# Fitting a minibinder to a Wolbachia recombinase protein

The target is a resolvase/invertase-type recombinase catalytic domain-containing protein from the Wolbachia endosymbiont of Folsomia candida, and the sequence here may be just one domain of it. The site is mostly helical, mixing hydrophobic side chains with lysines and an arginine.

Target sequence: MEVQMEVVGLYIVSKKQRKQIEELKNRIIKDGHDLLEENEFIGKAELESLRYQVAKGRIEKIYVYSPDDLSEKFADQIKLVREFHQAGAEVIFLKHETKGLISSLLWKSQWAMEKYKHAMEWQIS

The binder is a 73-residue minibinder with two helices.

Starting sequence: MSRELRRRLKRLRFEFEEAMLTVLEKYAEEIDDLLEENGELSEEERERLQRVADREMDRIVDRYFPPLKRLRR

Structure prediction before any mutation:
């Protein structure tokens, strides 16, 4: 039997974003995960620690408030998401509002993946 | 649920996500360059790029999930 629990991580650029951090934690609980304190990556410098843990296969799902937390450059946002994906981790963004084309496409892609993942798992089970 | 079936589902999802990220990467560098040069995209250019990207994503959805193509909206 494969373990049904996933090891999840939280990333955000500043501890001053208290409301956004609470929203991330609430979403992780809603999704049925247990967030370990060691997997809270709060602060811009913690991005490198997160990347290291993901590359080692220690984190399977990463909760981020907005793609802007990953980088101000869209290409870098995509490269990071692909890096995590290739290491076996899925990235979940909470921010539902987008203003730019890339942010809109990222949200559409995440939404489409989530919809088809659930539909696929329904058909299998 | 069999372990083989779970492995196949994970592989399919990985391939689908890789294909979607490849479309996004293709356009992200162009958009970064346009924003750096011009500060913003015109409404017409934004709509065109979104239509092109949406069409490519729709093709990926159709390739991997033919019965589900209406769910993308």

Every structure and binding outcome here is a computational prediction, not a measurement. Each candidate makes one or two swaps in the template, meaning the best design so far, and is compared with it.

## Along the first helix

The first candidate combines Leu9Phe and Glu29Leu, which leave the predicted interaction with the target about the same. Binder Leu9 rests against target Met120, and the larger phenylalanine also reaches Lys117. Farther along the helix, position 29 trades a salt bridge with target Lys79 for contact with Ala75. The changes may offset each other or both be minor, and neither is kept.

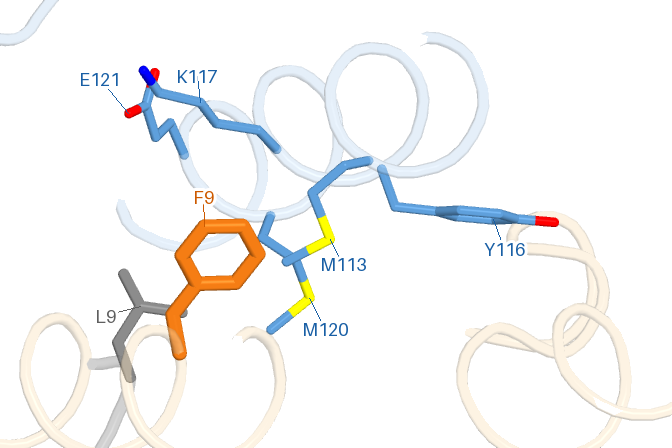
Leu9Phe near target Lys117 and Met120, with the old side chain in gray, the new one in orange and target residues in blue. These views use one predicted model apiece and draw its polar contacts as dashes; a bond that most other predictions lack is treated as absent in the text.

With Leu21Gln and Asp32Asn, the binder is predicted to bind far less tightly. In the template, Leu21 lies against target Arg82 and His85, while Asp32 hydrogen-bonds to the target backbone at Phe74 and Ala75. The candidate cannot be placed reliably, so its contacts are unknown. Making position 21 polar could be costly, as could removing the charge at 32.

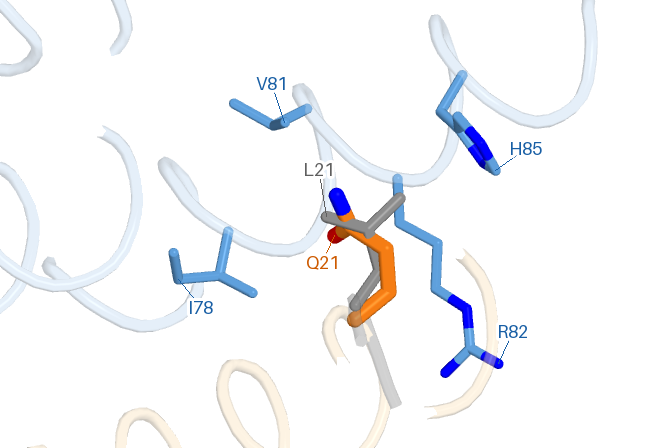
Leu21Gln beside target Ile78, Val81, Arg82 and His85.

Glu17Asn and Asp32Thr render the modelled binder less sticky toward the target. The shorter, neutral Asn17 still touches target His85 but lacks glutamate's hydrogen bond to it and its contact with Met113. Thr32 makes no lasting contact where aspartate held the target backbone. Either loss could explain the decline, and the template stands.

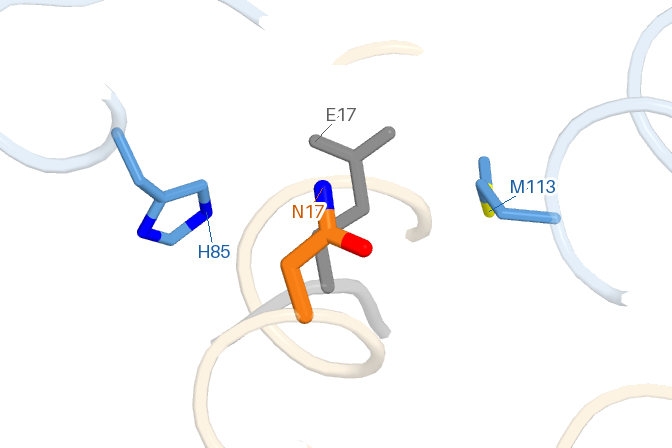
Glu17Asn with target His85 and Met113.

Following Glu17Asp and Glu29Phe, the binder is expected to bind about as tightly as the template. Aspartate keeps the charge at 17, along with the hydrogen bond to target His85 and the contact with Met113. Phe29, like leucine before it, exchanges the salt bridge to target Lys79 for contact with Ala75, suggesting that this bridge is dispensable. Neither swap is carried forward.

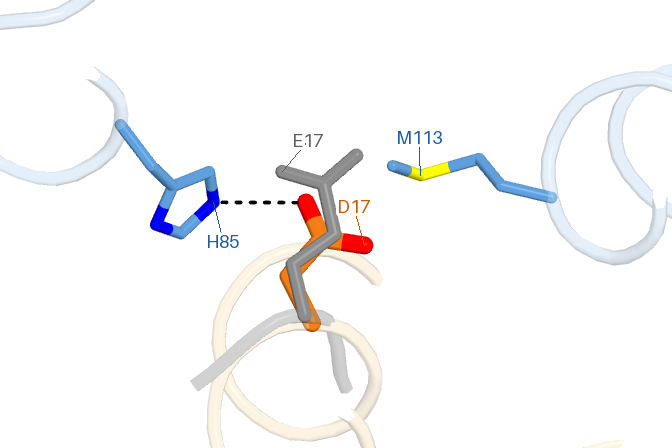
Glu17Asp with target His85 and Met113.

The thing to know about Phe16Pro with Ala28Met is that the pair weakens the predicted interaction. The template's Phe16 leans on target Met113, and its small Ala28 sits against target Phe74 and Ala75. No dependable arrangement emerges for the candidate. Proline tends to disrupt helices and methionine may crowd a close fit, but their effects cannot be separated here.

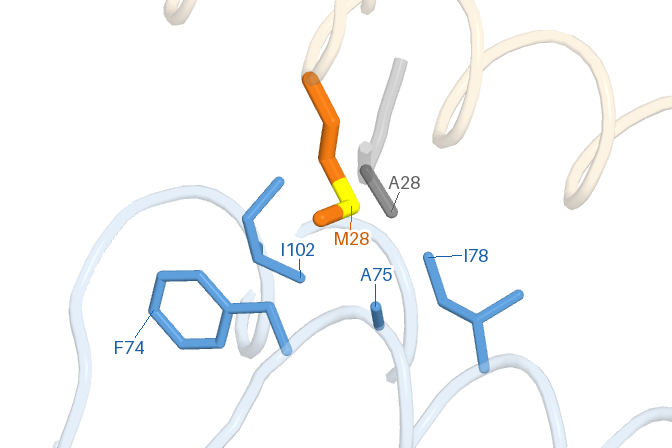
Ala28Met among target Phe74, Ala75, Ile78 and Ile102.

## The ends of the interface

With Arg13Asp and Leu71Trp, the modelled binder appears to bind about as tightly as before. Binder Arg13 forms a salt bridge with target Glu90 but sits near the like-charged Lys117; aspartate pairs with that lysine instead. On the second helix, Trp71 loses leucine's contact with target Tyr116. Gains and losses may balance, and the template is unchanged.

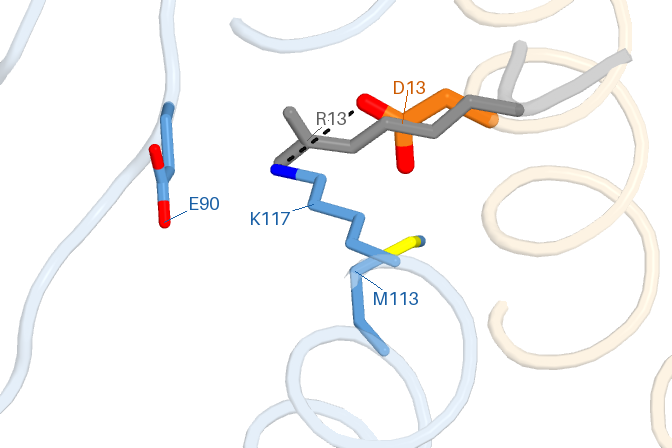
Arg13Asp with target Glu90, Met113 and Lys117.

Asp32Ile alone makes the binder far less sticky in the prediction. The template's aspartate nestles against target Lys73 and Phe74 and hydrogen-bonds to the backbone where a target helix begins, a favorable place for a negative charge. Isoleucine's side chain cannot form such bonds, and the candidate has no reliable placement. Together with the asparagine and threonine candidates, this points to Asp32 as an anchor.

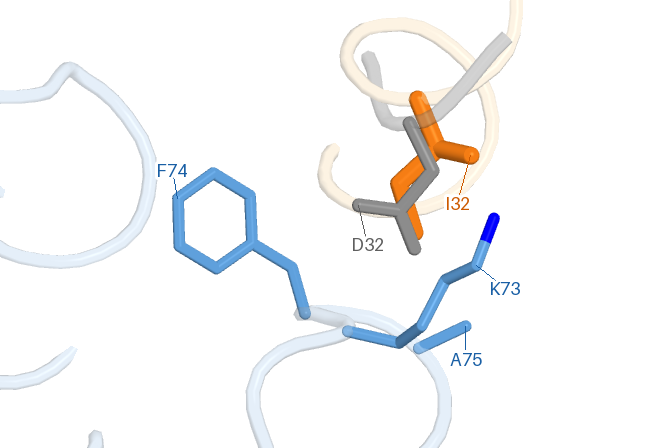
Asp32Ile laid onto the template's pose, beside target Lys73, Phe74 and Ala75.

After Arg6Asn, the binder is expected to hold the target about as tightly as the template does. Neither side chain at this first-helix position keeps a steady contact with the target, which probably explains the indifference. Elsewhere, binder Met57 picks up target Ser109 and binder Phe14 leaves target Gln86. The swap is not kept.

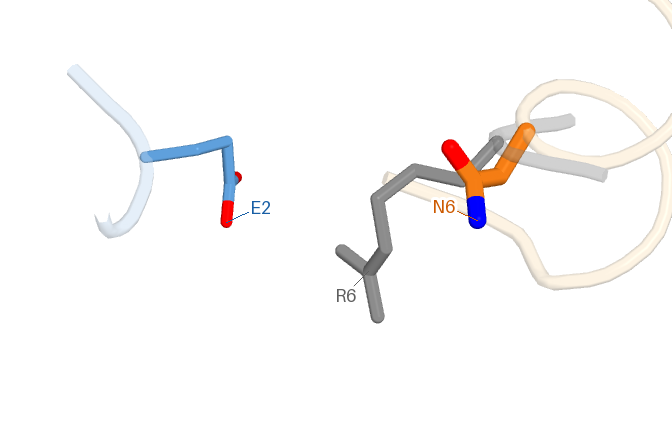
Arg6Asn with target Glu2.

## Around target Arg82 and Lys108

Pairing Arg6Ile with Thr22Asp strengthens the predicted interaction. Position 6 still has no stable partner on the target. Midway along the first helix, Thr22's hydrogen bond to target Arg82 becomes a salt bridge from Asp22. Charge pairing is the likelier source of the gain, although neither swap is tested alone. Both enter the template.

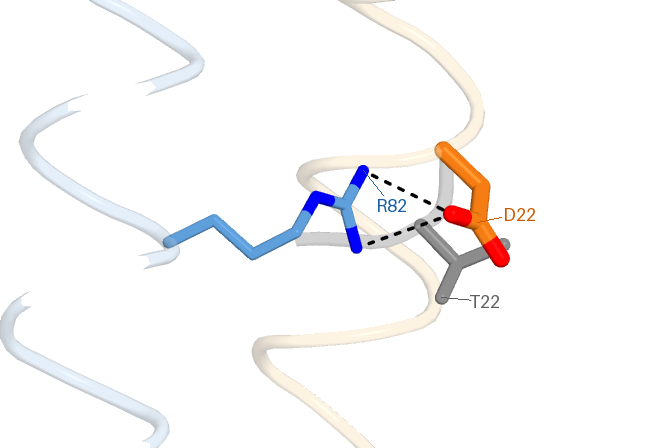
Thr22Asp with target Arg82.

With Asp54Ala, the binder is predicted to bind less tightly than this new template. Asp54, on the second helix, forms a salt bridge with target Lys108. Alanine touches the lysine but offers it no opposite charge, and more distant contacts, including binder Leu5 against target Ile124, also disappear. The missing bridge plausibly drives the loss, and Asp54 stays.

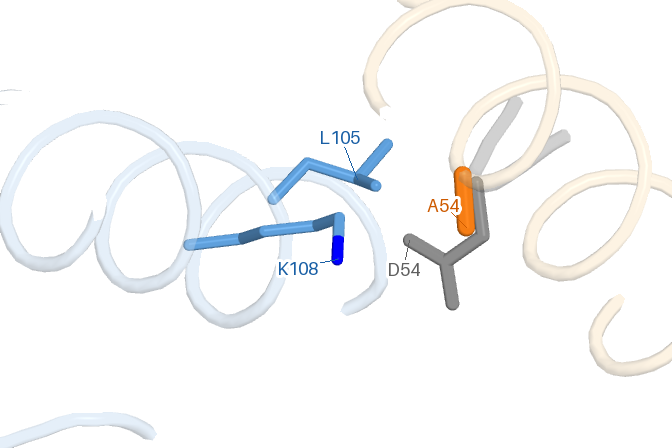
Asp54Ala beside target Leu105 and Lys108.

Leu21Phe renders the modelled binder far stickier toward the target. In the template, leucine contacts target Val81 and Arg82. Phenylalanine retains these neighbors and extends to His85 and Met113, though a backbone hydrogen bond with Arg82 is gone. The binder also shifts, bringing its Arg13 against target Tyr116, Lys117 and Met120 while shedding some contacts near its N-terminus. The broad ring seems to fill this patch better than leucine, and Phe21 joins the template.

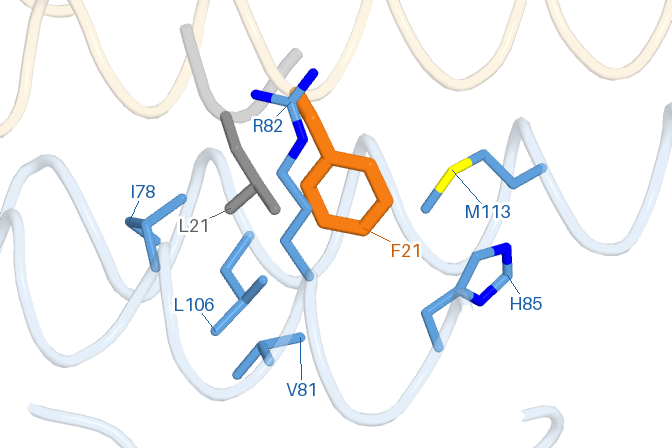
Leu21Phe among target Val81, Arg82, His85 and Met113.

## The central face and the surroundings of target Tyr116

Following Leu24Phe and Asp58Glu, the binder is expected to bind far less tightly. On the first helix, Leu24 fits among target Ile78, Leu105, Leu106 and Ser109, whereas phenylalanine loses touch with the leucines. On the second, Glu58 fails to keep aspartate's salt bridge to target Lys108 despite having the same charge. This pair alone cannot show which loss matters more, and both swaps are dropped.

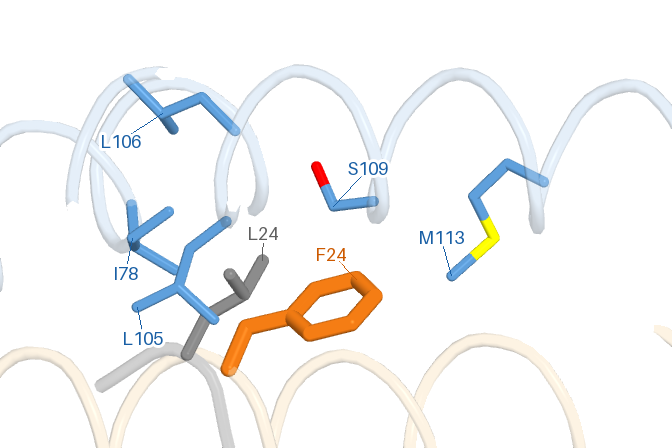
Leu24Phe with target Ile78, Leu105, Leu106, Ser109 and Met113.

The thing to know about Arg13Gln is that it leaves the predicted interaction essentially alone. Glutamine preserves arginine's contacts with target Tyr116 and Met120, though not with Lys117. In this template, position 13 appears to supply a surface for packing, with little need for a positive charge. Arg13 remains.

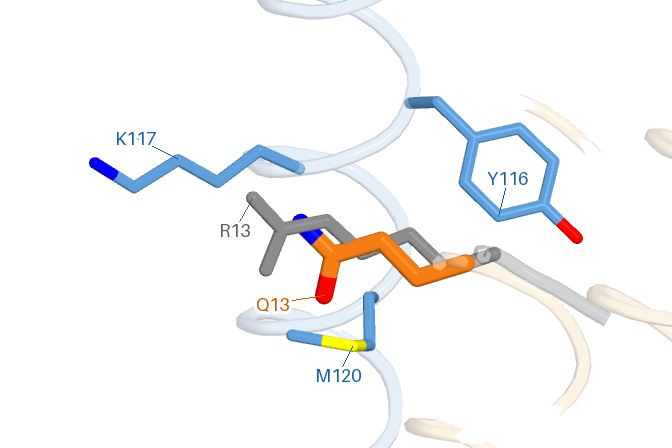
Arg13Gln beside target Tyr116, Lys117 and Met120.

With Val61Thr, the modelled binder appears to bind less tightly. Both side chains only graze target Ala112 from the second helix, so the direct contact does not explain the result. Elsewhere, binder Leu24 loses target Leu106 and Ser109, and binder Glu25 slips off target Lys79. A polar hydroxyl might disturb how the binder's helices sit together, but that is conjecture. Val61 stays.

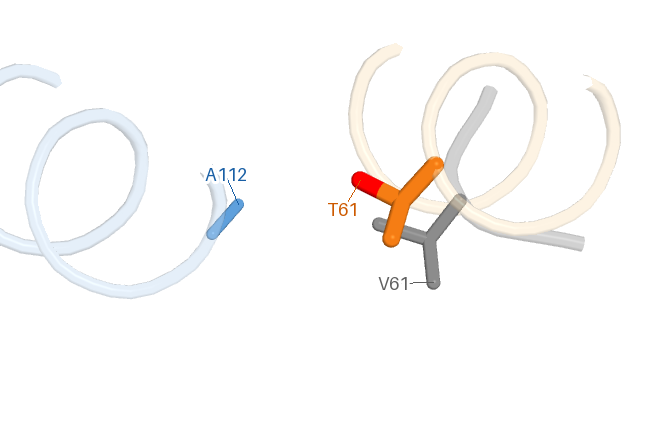
Val61Thr with target Ala112.

## Around target Leu105 and Phe74

Leu24Phe on its own makes the binder far less sticky in the prediction. Again the ring keeps target Ile78 and Ser109 but loses Leu105 and Leu106, and binder Ala53 also parts from target Leu105. This swap is therefore enough for a large decline without Asp58Glu. The space probably suits leucine's branched shape and cannot accommodate a rigid ring, so the template keeps Leu24.

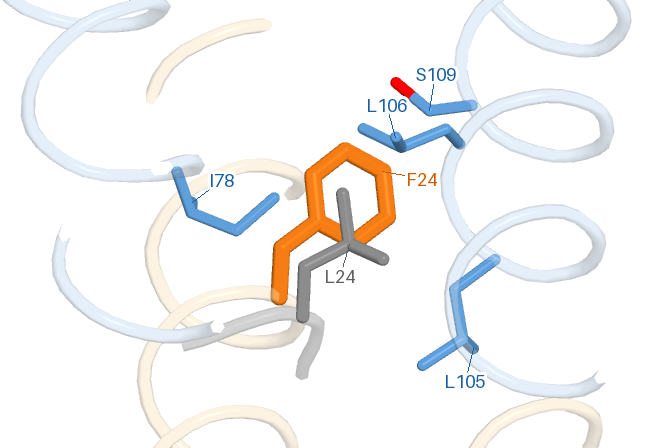
Leu24Phe among target Ile78, Leu105, Leu106 and Ser109.

Following Met20Leu and Ile31Ala, both on the first helix, the binder is expected to bind more tightly. Met20 rests on target Ser109, while leucine only brushes Ser109, Ala112 and Met113. Ala31 keeps isoleucine's contact with target Phe74 but gives up Leu101 and Ile102. These lighter contacts do not readily explain the gain. Trimming bulk may let the binder settle differently, as its Leu9 now reaches target Ile124 and its Asp54 lies against target Lys108. Both swaps are kept, with the credit unresolved.

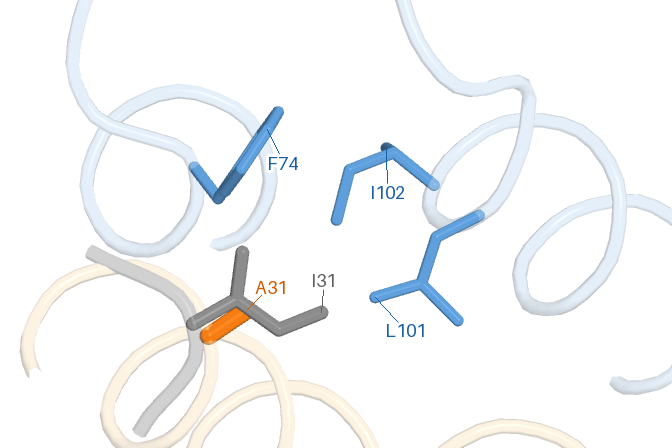
Ile31Ala beside target Phe74, Leu101 and Ile102.

## The whole interface

That last candidate is the best design overall. It carries Arg6Ile, Met20Leu, Leu21Phe, Thr22Asp and Ile31Ala, has a confidently modelled interface, and is predicted to bind far better than the starting design.

Final sequence: MSRELIRRLKRLRFEFEEALFDVLEKYAEEADDLLEENGELSEEERERLQRVADREMDRIVDRYFPPLKRLRR

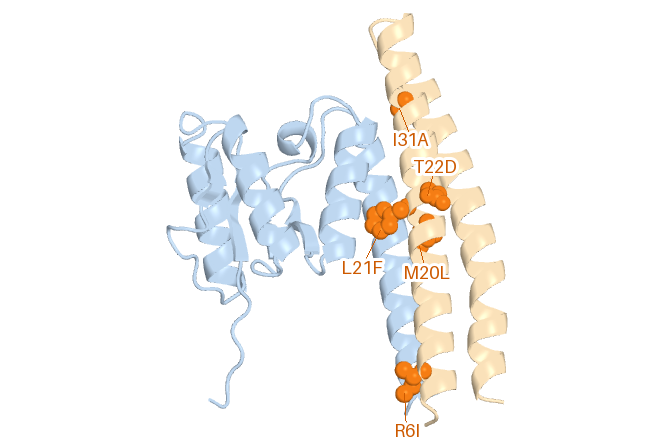
The final complex, with the target in pale blue, the binder in pale orange and side chains that differ from the start as orange spheres.

The predictions favor a hydrophobic center shaped position by position: an aromatic ring at binder position 21, against target Val81, Arg82, His85 and Met113, and leucine at 24, against target Ile78 and Leu105. Leucine at 20 and alanine at 31 are favored as a pair.

Around that center, they favor well-placed acidic side chains. Binder Asp32 holds the target backbone at Phe74 and Ala75, and binder Asp54 and Asp58 face target Lys108. The case for Asp22 opposite target Arg82, and for either acid at 17 beside target His85, rests on paired swaps. Binder positions 6, 9, 13, 29 and 71 appear tolerant of the changes tried.

The clearest things to avoid are isoleucine at 32 and phenylalanine at 24, followed by alanine at 54 and threonine at 61. Other replacements for Asp32 also look risky, as do proline at 16, asparagine at 17, glutamine at 21 and methionine at 28, although each is predicted to weaken binding only as part of a pair, never having been tried alone.